# Mutating a nanobody against 7,8-dihydroneopterin aldolase

The target is 7,8-dihydroneopterin aldolase from a Chlamydiota bacterium: MRGIIKIADLKVRCTIGVSSEEREKEQELSIDLDLESNFSKCVTTDAIEDAINYDEVIQLVRQTALSKPFRLLETFASELLHALFESFPVSWAKITVKKPALCAAIELERRR

The starting nanobody, numbered sequentially along its chain: EVQLVESGGGLVQAGGSLRLSCVASGIAFDEFVMAWYRQPPGNERDWVATILRKVLLYADSVKGRFTVSRDNAKNTLYLQMNSLEPEDTATYYCWDALRRIWGQGTLVTVSS

Structure prediction before any mutation:
């Protein structure tokens, strides 16, 4: 049984920007995530250890934003995809990173 | 109180190797984002490497030469530095990204 975990409108504060001046100021990003995984075990056992814990996913998103000085949203989204596939049994993921102040967004997806 | 203490710095010839340690006291290392930064003489602090759960991230300038790792039982973060170059001369700091705590630094000098 394949299913999708959806996290919408996750607010993340970070210092992302091309120039060092842009990176001096915190910005707020809005992040949407779709994560595909196999739900067969967790729906049988009703056990949290057999499911993707979305609190841990949210923590990973915030930790990734703090992991290095990013210049581009694309680079952040790429590193987040990598971290998600390494940390969770995800078969497909889509990330939308929105910069509300600029009315701009990027979207990245990957299949395992 | 949470403290980070770096050690293992010193004088080394170009082409040599050093291993830096960062010992955390007052907390367990479990599931944290830990990083190494360095500050060359007269310059700003630059990101070097990060351990983000199971994902290892490296600055381009050190990729293939440096390896970050940790031993959670000893609350210790390591930076293995191989093929050292004079440009690697800096004070090296460990960084706890979630708690925003710096260590006091350990000096690495690479002579030609």
């Amino acid at each position: 049984m394949r299913g999708i975990i959806k996290i919408a409108d996750l607010k993340v504060r970070c210092t992302i920007g091309v120039s060092s001046e842009e990176r001096e100021k915190e910005q707020e990003l809005s992040i949407d995530l779709d994560l595909e995984s196999n739900f067969s075990k967790c729906v049988t056992t009703d056990a949290i250890e057999d499911a993707i814990n979305y609190d841990e996913v949210i923590q990973l998103v915030r930790q990734t934003a703090l992991s290095k000085p990013f210049r581009l949203l694309e680079t952040f989204a790429s590193e987040l995809l990598h971290a998600l596939f390494e940390s969770f049994p995800v078969s497909w993921a889509k990330i939308t990173v929105k910069k509300p102040a600029l009315c701009a967004a990027i979207e990245l997806e990957r299949r395992r | 109180e949470v403290q980070l203490v770096e050690s293992g710095g010193g004088l080394v010839q170009a082409g040599g190797s050093l291993r830096l340690s960062c010992v955390a006291s007052g907390i367990a290392f479990d599931e944290f984002v830990m990083a190494w930064y360095r500050q060359p003489p007269g310059n700003e602090r630059d990101w070097v490497a990060t351990i983000l759960r199971k994902v290892l991230l490296y600055a381009d300038s050190v990729k293939g030469r440096f390896t970050v790792s940790r031993d959670n039982a000893k609350n210790t973060l390591y930076l293995q530095m191989n093929s050292l170059e004079p440009e690697d001369t800096a004070t090296y700091y460990c960084w706890d990204a979630l708690r925003r705590i710096w260590g006091q630094g350990t000096l690495v000098t690479v002579s030609s």

Every structure and binding outcome here is a computer prediction, not a measurement.

## Leu98Ile

Leu98, in the nanobody's CDR3, only grazes the target's Gln63 and Leu66. With isoleucine there, predicted affinity increases. The contacts stay just as faint, so they don't explain the gain. This mutant becomes the parent, the best design so far and the base for further mutations.

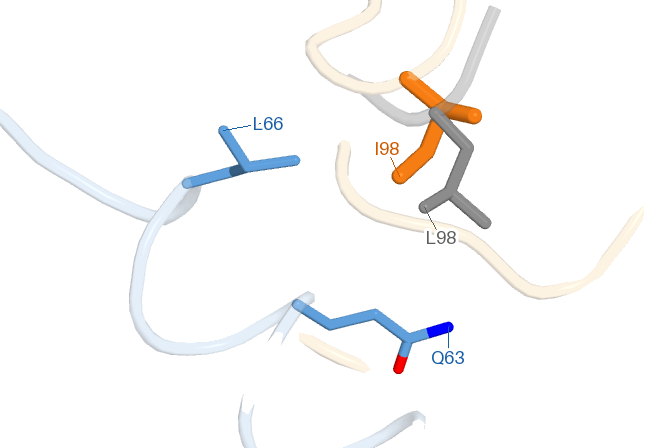
Leu98Ile beside the target's Gln63 and Leu66, with the old side chain in gray, the new one in orange and target residues in blue. Dashes in these pictures mark polar contacts in a single prediction; the text follows the consensus of the predictions, so the two can differ.

## Leu52Ile/Arg100Ser

Leu52 in CDR2 rests against the target's Leu60, Gln63 and Thr64, while Arg100 in CDR3 forms a salt bridge with the target's Glu26. The mutant scores far below the parent and has no reliable docked position. Isoleucine's early branch may fit the helix badly, and serine cannot make a salt bridge, but either mutation could be responsible.

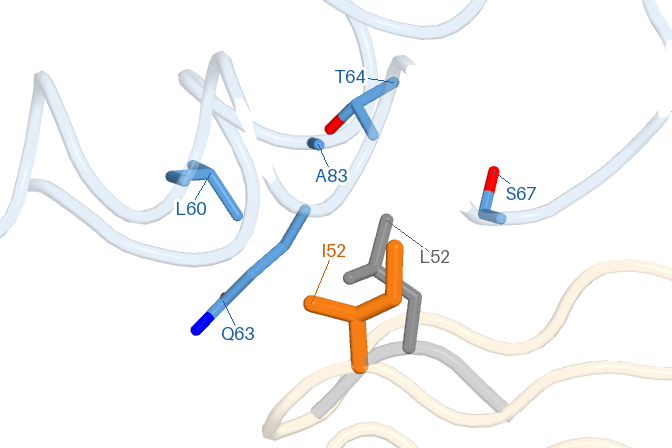
Leu52Ile with the target's Leu60, Gln63 and Thr64.

## Val33Ile

Val33 in CDR1 sits against the target's Gln63 and Ser67. Adding one carbon makes a much poorer predicted binder. Ile33 keeps Gln63 but trades Ser67 for Leu66, which suggests that the larger side chain cannot settle where valine does.

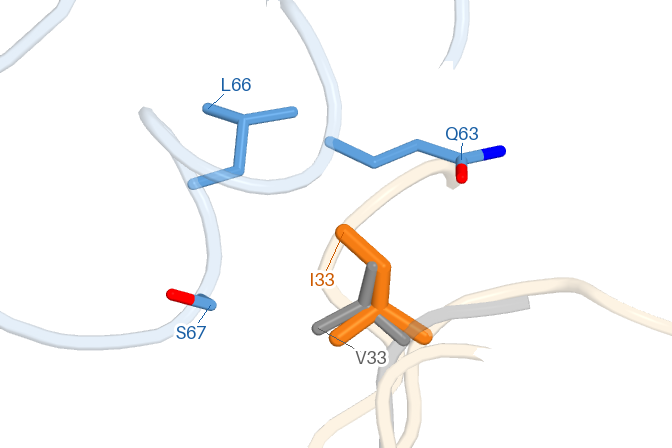
Val33Ile with the target's Gln63, Leu66 and Ser67.

## Thr50Glu/Leu57Ile

In CDR2, Thr50 lies against the target's Ser67 and hydrogen bonds to its backbone, and Leu57 brushes the target's Ser67, Lys68 and Glu79. Predicted affinity decreases sharply, and the complex cannot be modelled with confidence. Glutamate replaces a small hydrogen bond donor with a long, charged acceptor, a plausible cause, though Ile57 may contribute.

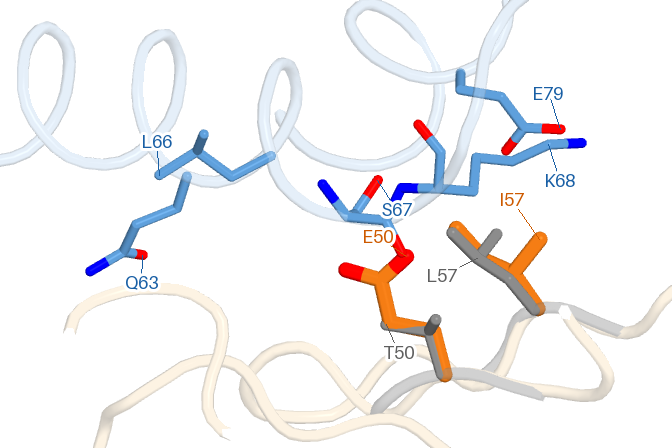
Thr50Glu/Leu57Ile overlaid on the parent's pose, near the target's Ser67, Lys68 and Glu79.

## Thr50Val/Ala97Met

This mutant changes Thr50, the hydrogen bond partner of the target's Ser67, along with CDR3's Ala97, which nestles against the target's Leu66. It scores far below the parent, with no dependable binding mode. Valine has threonine's shape without the hydroxyl, and methionine needs much more room than alanine. A lost hydrogen bond, crowding or both could account for the drop.

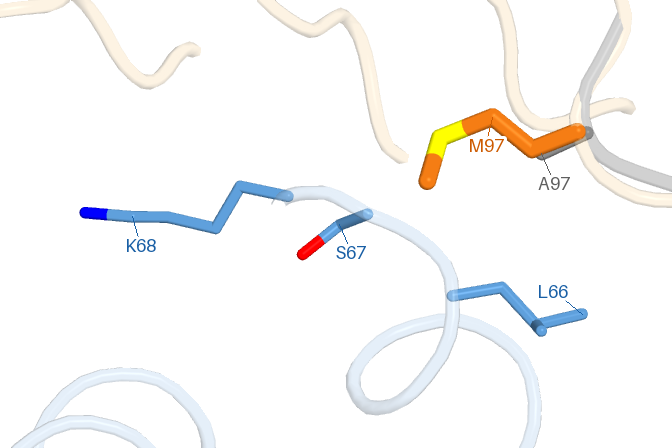
Ala97Met overlaid on the parent's pose, near the target's Leu66, Ser67 and Lys68.

## Ile98Asn

Ile98 makes only glancing contact with the target's Gln63 and Leu66. The asparagine mutant is a poorer predicted binder, although it skims the same residues. Since isoleucine also beats leucine, hydrophobicity and shape may both matter here, perhaps by supporting the CDR3 loop.

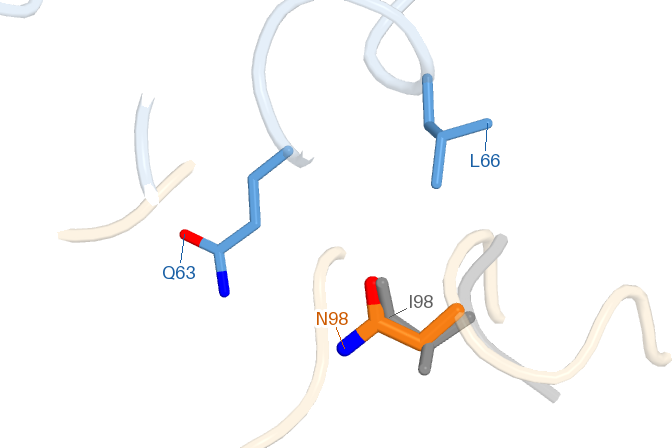
Ile98Asn beside the target's Gln63 and Leu66.

## Arg53Leu

In the parent, CDR2's Arg53 forms a salt bridge with the target's Glu56, leans on Leu60 and hydrogen bonds to Gln63. Predicted affinity decreases with leucine, which retains only the Leu60 contact. A shorter, branched, nonpolar side chain probably covers too little of this stretch of helix.

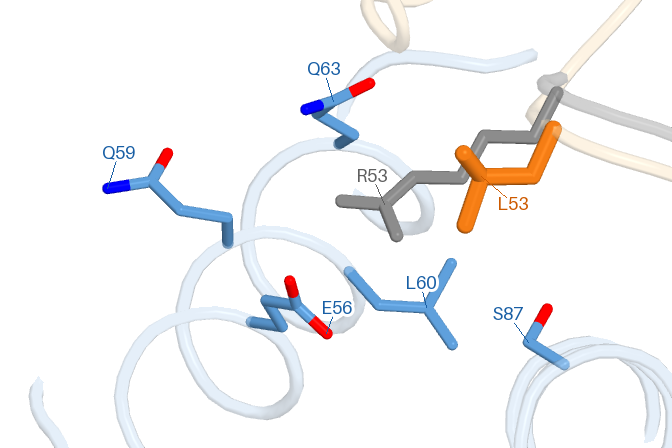
Arg53Leu with the target's Glu56, Leu60 and Gln63.

## Leu52Phe

Leu52 covers the target's Leu60, Gln63 and Thr64. Phenylalanine in its place scores above the parent. The ring keeps those contacts and also reaches the target's Ser67, so broader coverage of the helix is the likely benefit. Nearby, the nanobody's Arg53 now presses against Gln63, while its Val55 loses contact with the target's Glu86. Phe52 is carried forward with Ile98.

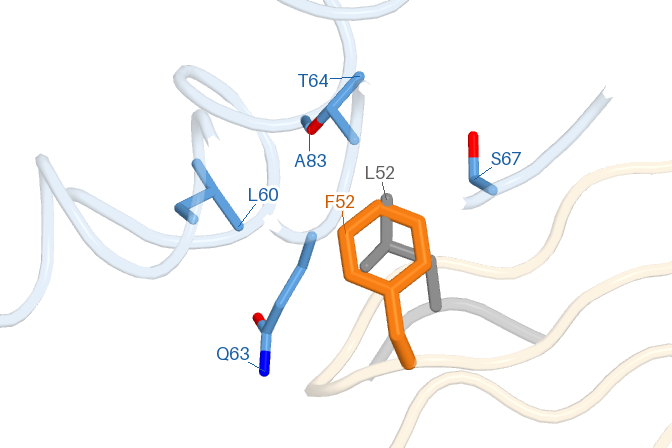
Leu52Phe with the target's Leu60, Gln63, Thr64 and Ser67.

## Leu57Asp

Leu57 now lies in loose contact with the target's Ser67, Glu79 and His82. Aspartate gives a far poorer predicted binder that finds no convincing position on the target. It removes hydrophobic surface and would put a negative charge near Glu79, where repulsion seems likely.

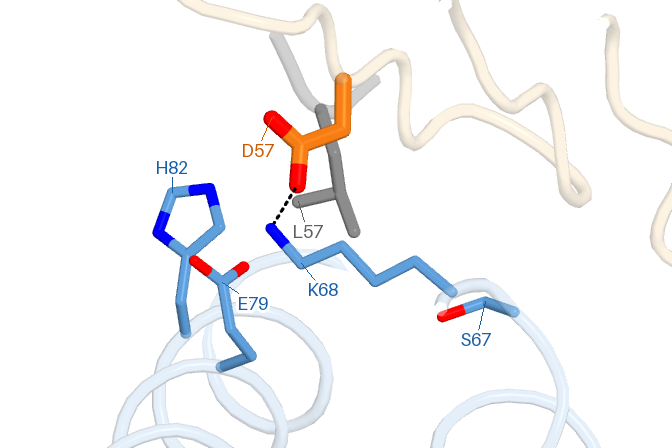
Leu57Asp with the target's Ser67, Lys68, Glu79 and His82.

## Phe32Tyr/Thr50Arg

Phe32 in CDR1 just brushes the target's Gln63, and Thr50 holds the backbone of the target's Ser67. Replacing both causes a large decrease in predicted affinity and leaves the docking uncertain. Arginine may be too bulky for threonine's spot, but tyrosine's added hydroxyl cannot be ruled out as a cause.

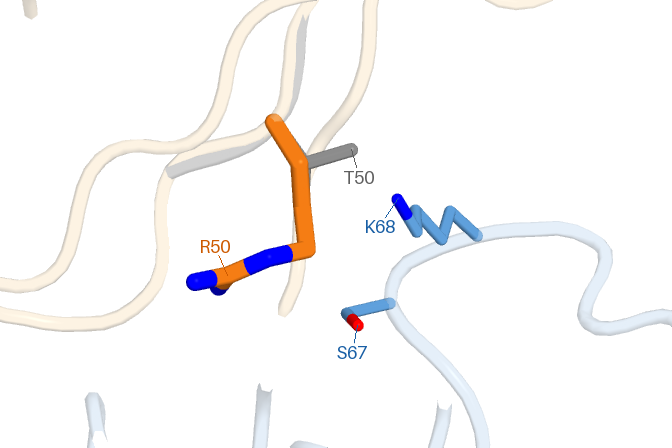
Thr50Arg overlaid on the parent's pose, near the target's Ser67 and Lys68.

## Glu31Lys/Ala97Gly

Glu31 in CDR1 skims the target's Gln59 and Gln63, while Ala97 sets its methyl group against the target's Leu66. The mutant scores well below the parent, a large drop. Lys31 makes a backbone hydrogen bond to Gln63 and the nanobody's Phe52 picks up the target's Ala83, but Gly97 hardly reaches Leu66. Losing the methyl and loosening CDR3 may outweigh the new contacts, or the charge reversal may itself be costly.

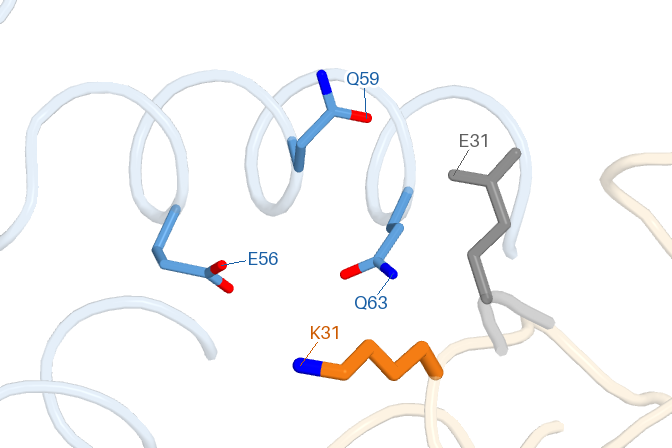
Glu31Lys with the target's Glu56, Gln59 and Gln63.

## Thr50His

Here Thr50, with its hydrogen bond to the backbone of the target's Ser67, changes alone. Predicted affinity decreases steeply, and no trustworthy complex emerges. Histidine can donate a hydrogen bond, but its ring probably cannot do so from the same place. The result points to a need for threonine's small size and hydroxyl together, which also fits the glutamate, valine and arginine mutants.

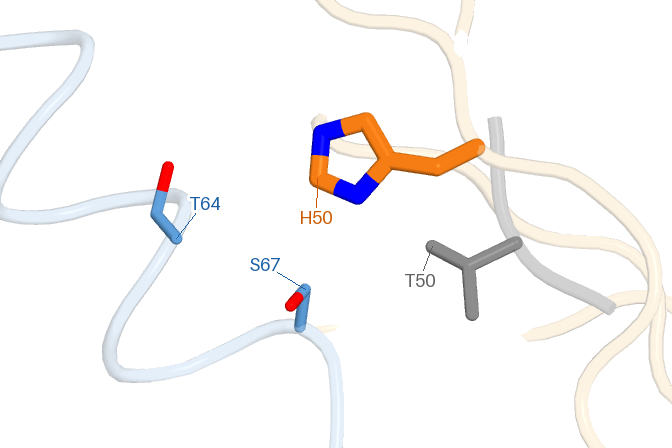
Thr50His with the target's Thr64 and Ser67.

## Leu57Met/Arg100Lys

Leu57 is only lightly engaged with the target's Ser67, Glu79 and His82, whereas Arg100 is salt-bridged to the target's Glu26. This mutant is a better predicted binder. Met57 settles against the target's Ser67, Lys68 and Glu79, while Lys100 keeps only a faint contact with Glu26. Methionine's flexible, unbranched chain may fit this surface better, though neither mutation is tested alone. The salt bridge appears dispensable in this setting, and both mutations join the parent.

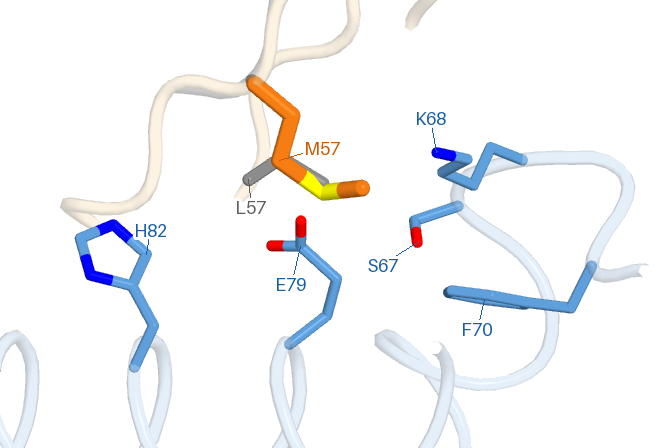
Leu57Met with the target's Ser67, Lys68, Glu79 and His82.

## Arg53Pro/Val55Ile

Arg53 stretches along the target's Leu60 and Gln63, hydrogen bonding to the latter and pairing with Glu56. Its CDR2 neighbor Val55 rests on the target's Ala83. The mutant scores far below the parent and cannot be placed reliably. Proline removes the long side chain and may distort the loop, while isoleucine could crowd Ala83. Their effects cannot be separated.

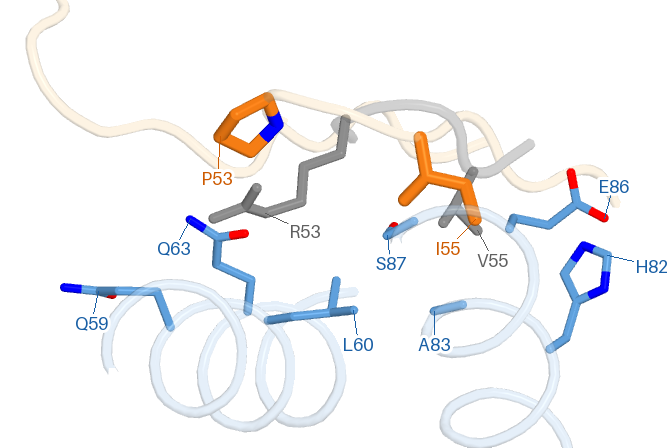
Arg53Pro/Val55Ile with the target's Leu60, Gln63 and Ala83.

## Arg53Met

This time Arg53, with its contacts to the target's Glu56, Leu60 and Gln63, is the only residue replaced. Predicted affinity is essentially unchanged, so the parent keeps arginine. Met53 makes neither the salt bridge nor the hydrogen bond, but lies along the target's Gln59, Leu60 and Gln63. The nanobody's Val33 also slips off the target's Ser67. Given leucine's result in an earlier parent, reach along the helix may matter more than charge.

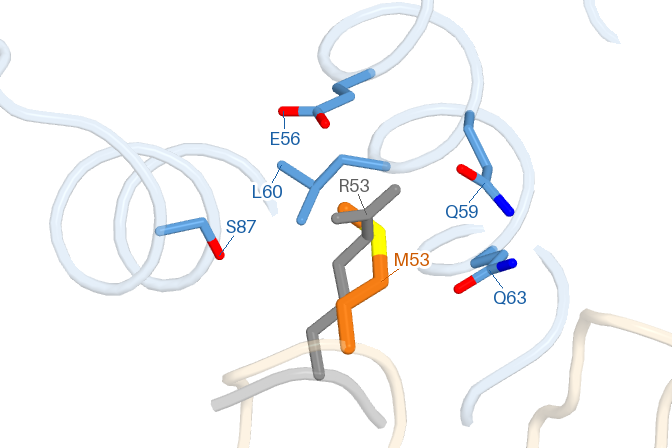
Arg53Met with the target's Glu56, Gln59, Leu60 and Gln63.

## Ala28Asp

Ala28 in CDR1 has no lasting contact with the target. The aspartate mutant scores about level with the parent and is not carried forward. Asp28 also stays clear of the target, which probably explains why its charge makes little difference.

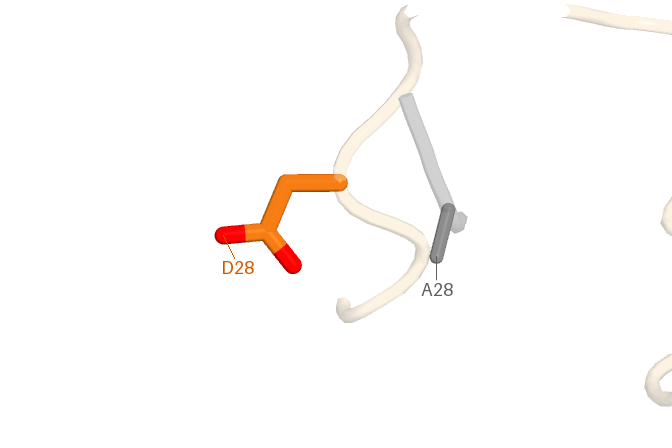
Ala28Asp, with no target residue close enough to be drawn.

## The resulting design

The best design carries Leu52Phe/Leu57Met/Ile at position 98/Lys at position 100, the last two from Leu98Ile and Arg100Lys. It is a far better predicted binder than the starting nanobody, though confidence in its modelled interface is only moderate.

Its sequence is: EVQLVESGGGLVQAGGSLRLSCVASGIAFDEFVMAWYRQPPGNERDWVATIFRKVLMYADSVKGRFTVSRDNAKNTLYLQMNSLEPEDTATYYCWDAIRKIWGQGTLVTVSS

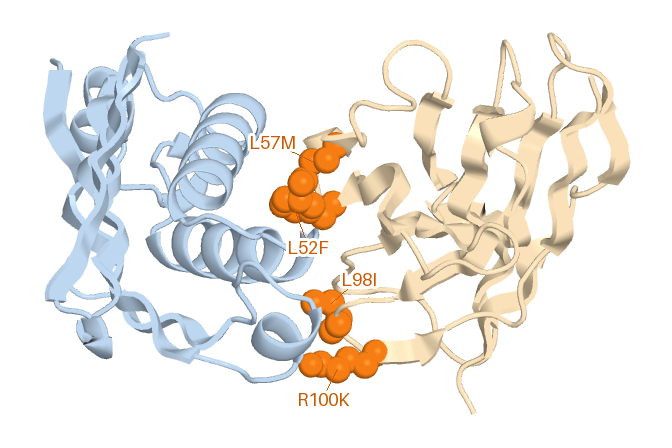
The final complex, with the target in pale blue, the nanobody in pale orange and the side chains that differ from the start as orange spheres.

## What this target wants from a binder

The predictions favor close packing along the target's helix from Glu56 to Ser67, mostly by CDR2. They favor threonine at binder position 50, hydrogen bonded to the backbone of the target's Ser67, and phenylalanine at 52, spread across Leu60, Gln63, Thr64 and Ser67. Binder position 53 suits a long side chain, either arginine or methionine. Position 57 seems to suit a flexible hydrophobic residue near the target's Lys68 and Glu79, although methionine's gain comes together with Lys100.

Around this core, the modelled binder keeps small side chains: Val33 against the target's Gln63 and Ser67, Ala97 against Leu66, and Val55 against Ala83. The evidence for Ala97 and Val55 comes only from double mutants. The framework's Trp47, never mutated, covers the target's Lys68 and Pro69. Isoleucine is preferred at binder position 98 despite its faint contacts.

The predictions argue against replacing the binder's Thr50, enlarging Val33, or placing leucine at 53, aspartate at 57 or asparagine at 98. Overall, they appear to reward a snug fit on the helix more than salt bridges to the target's Glu26 or Glu56.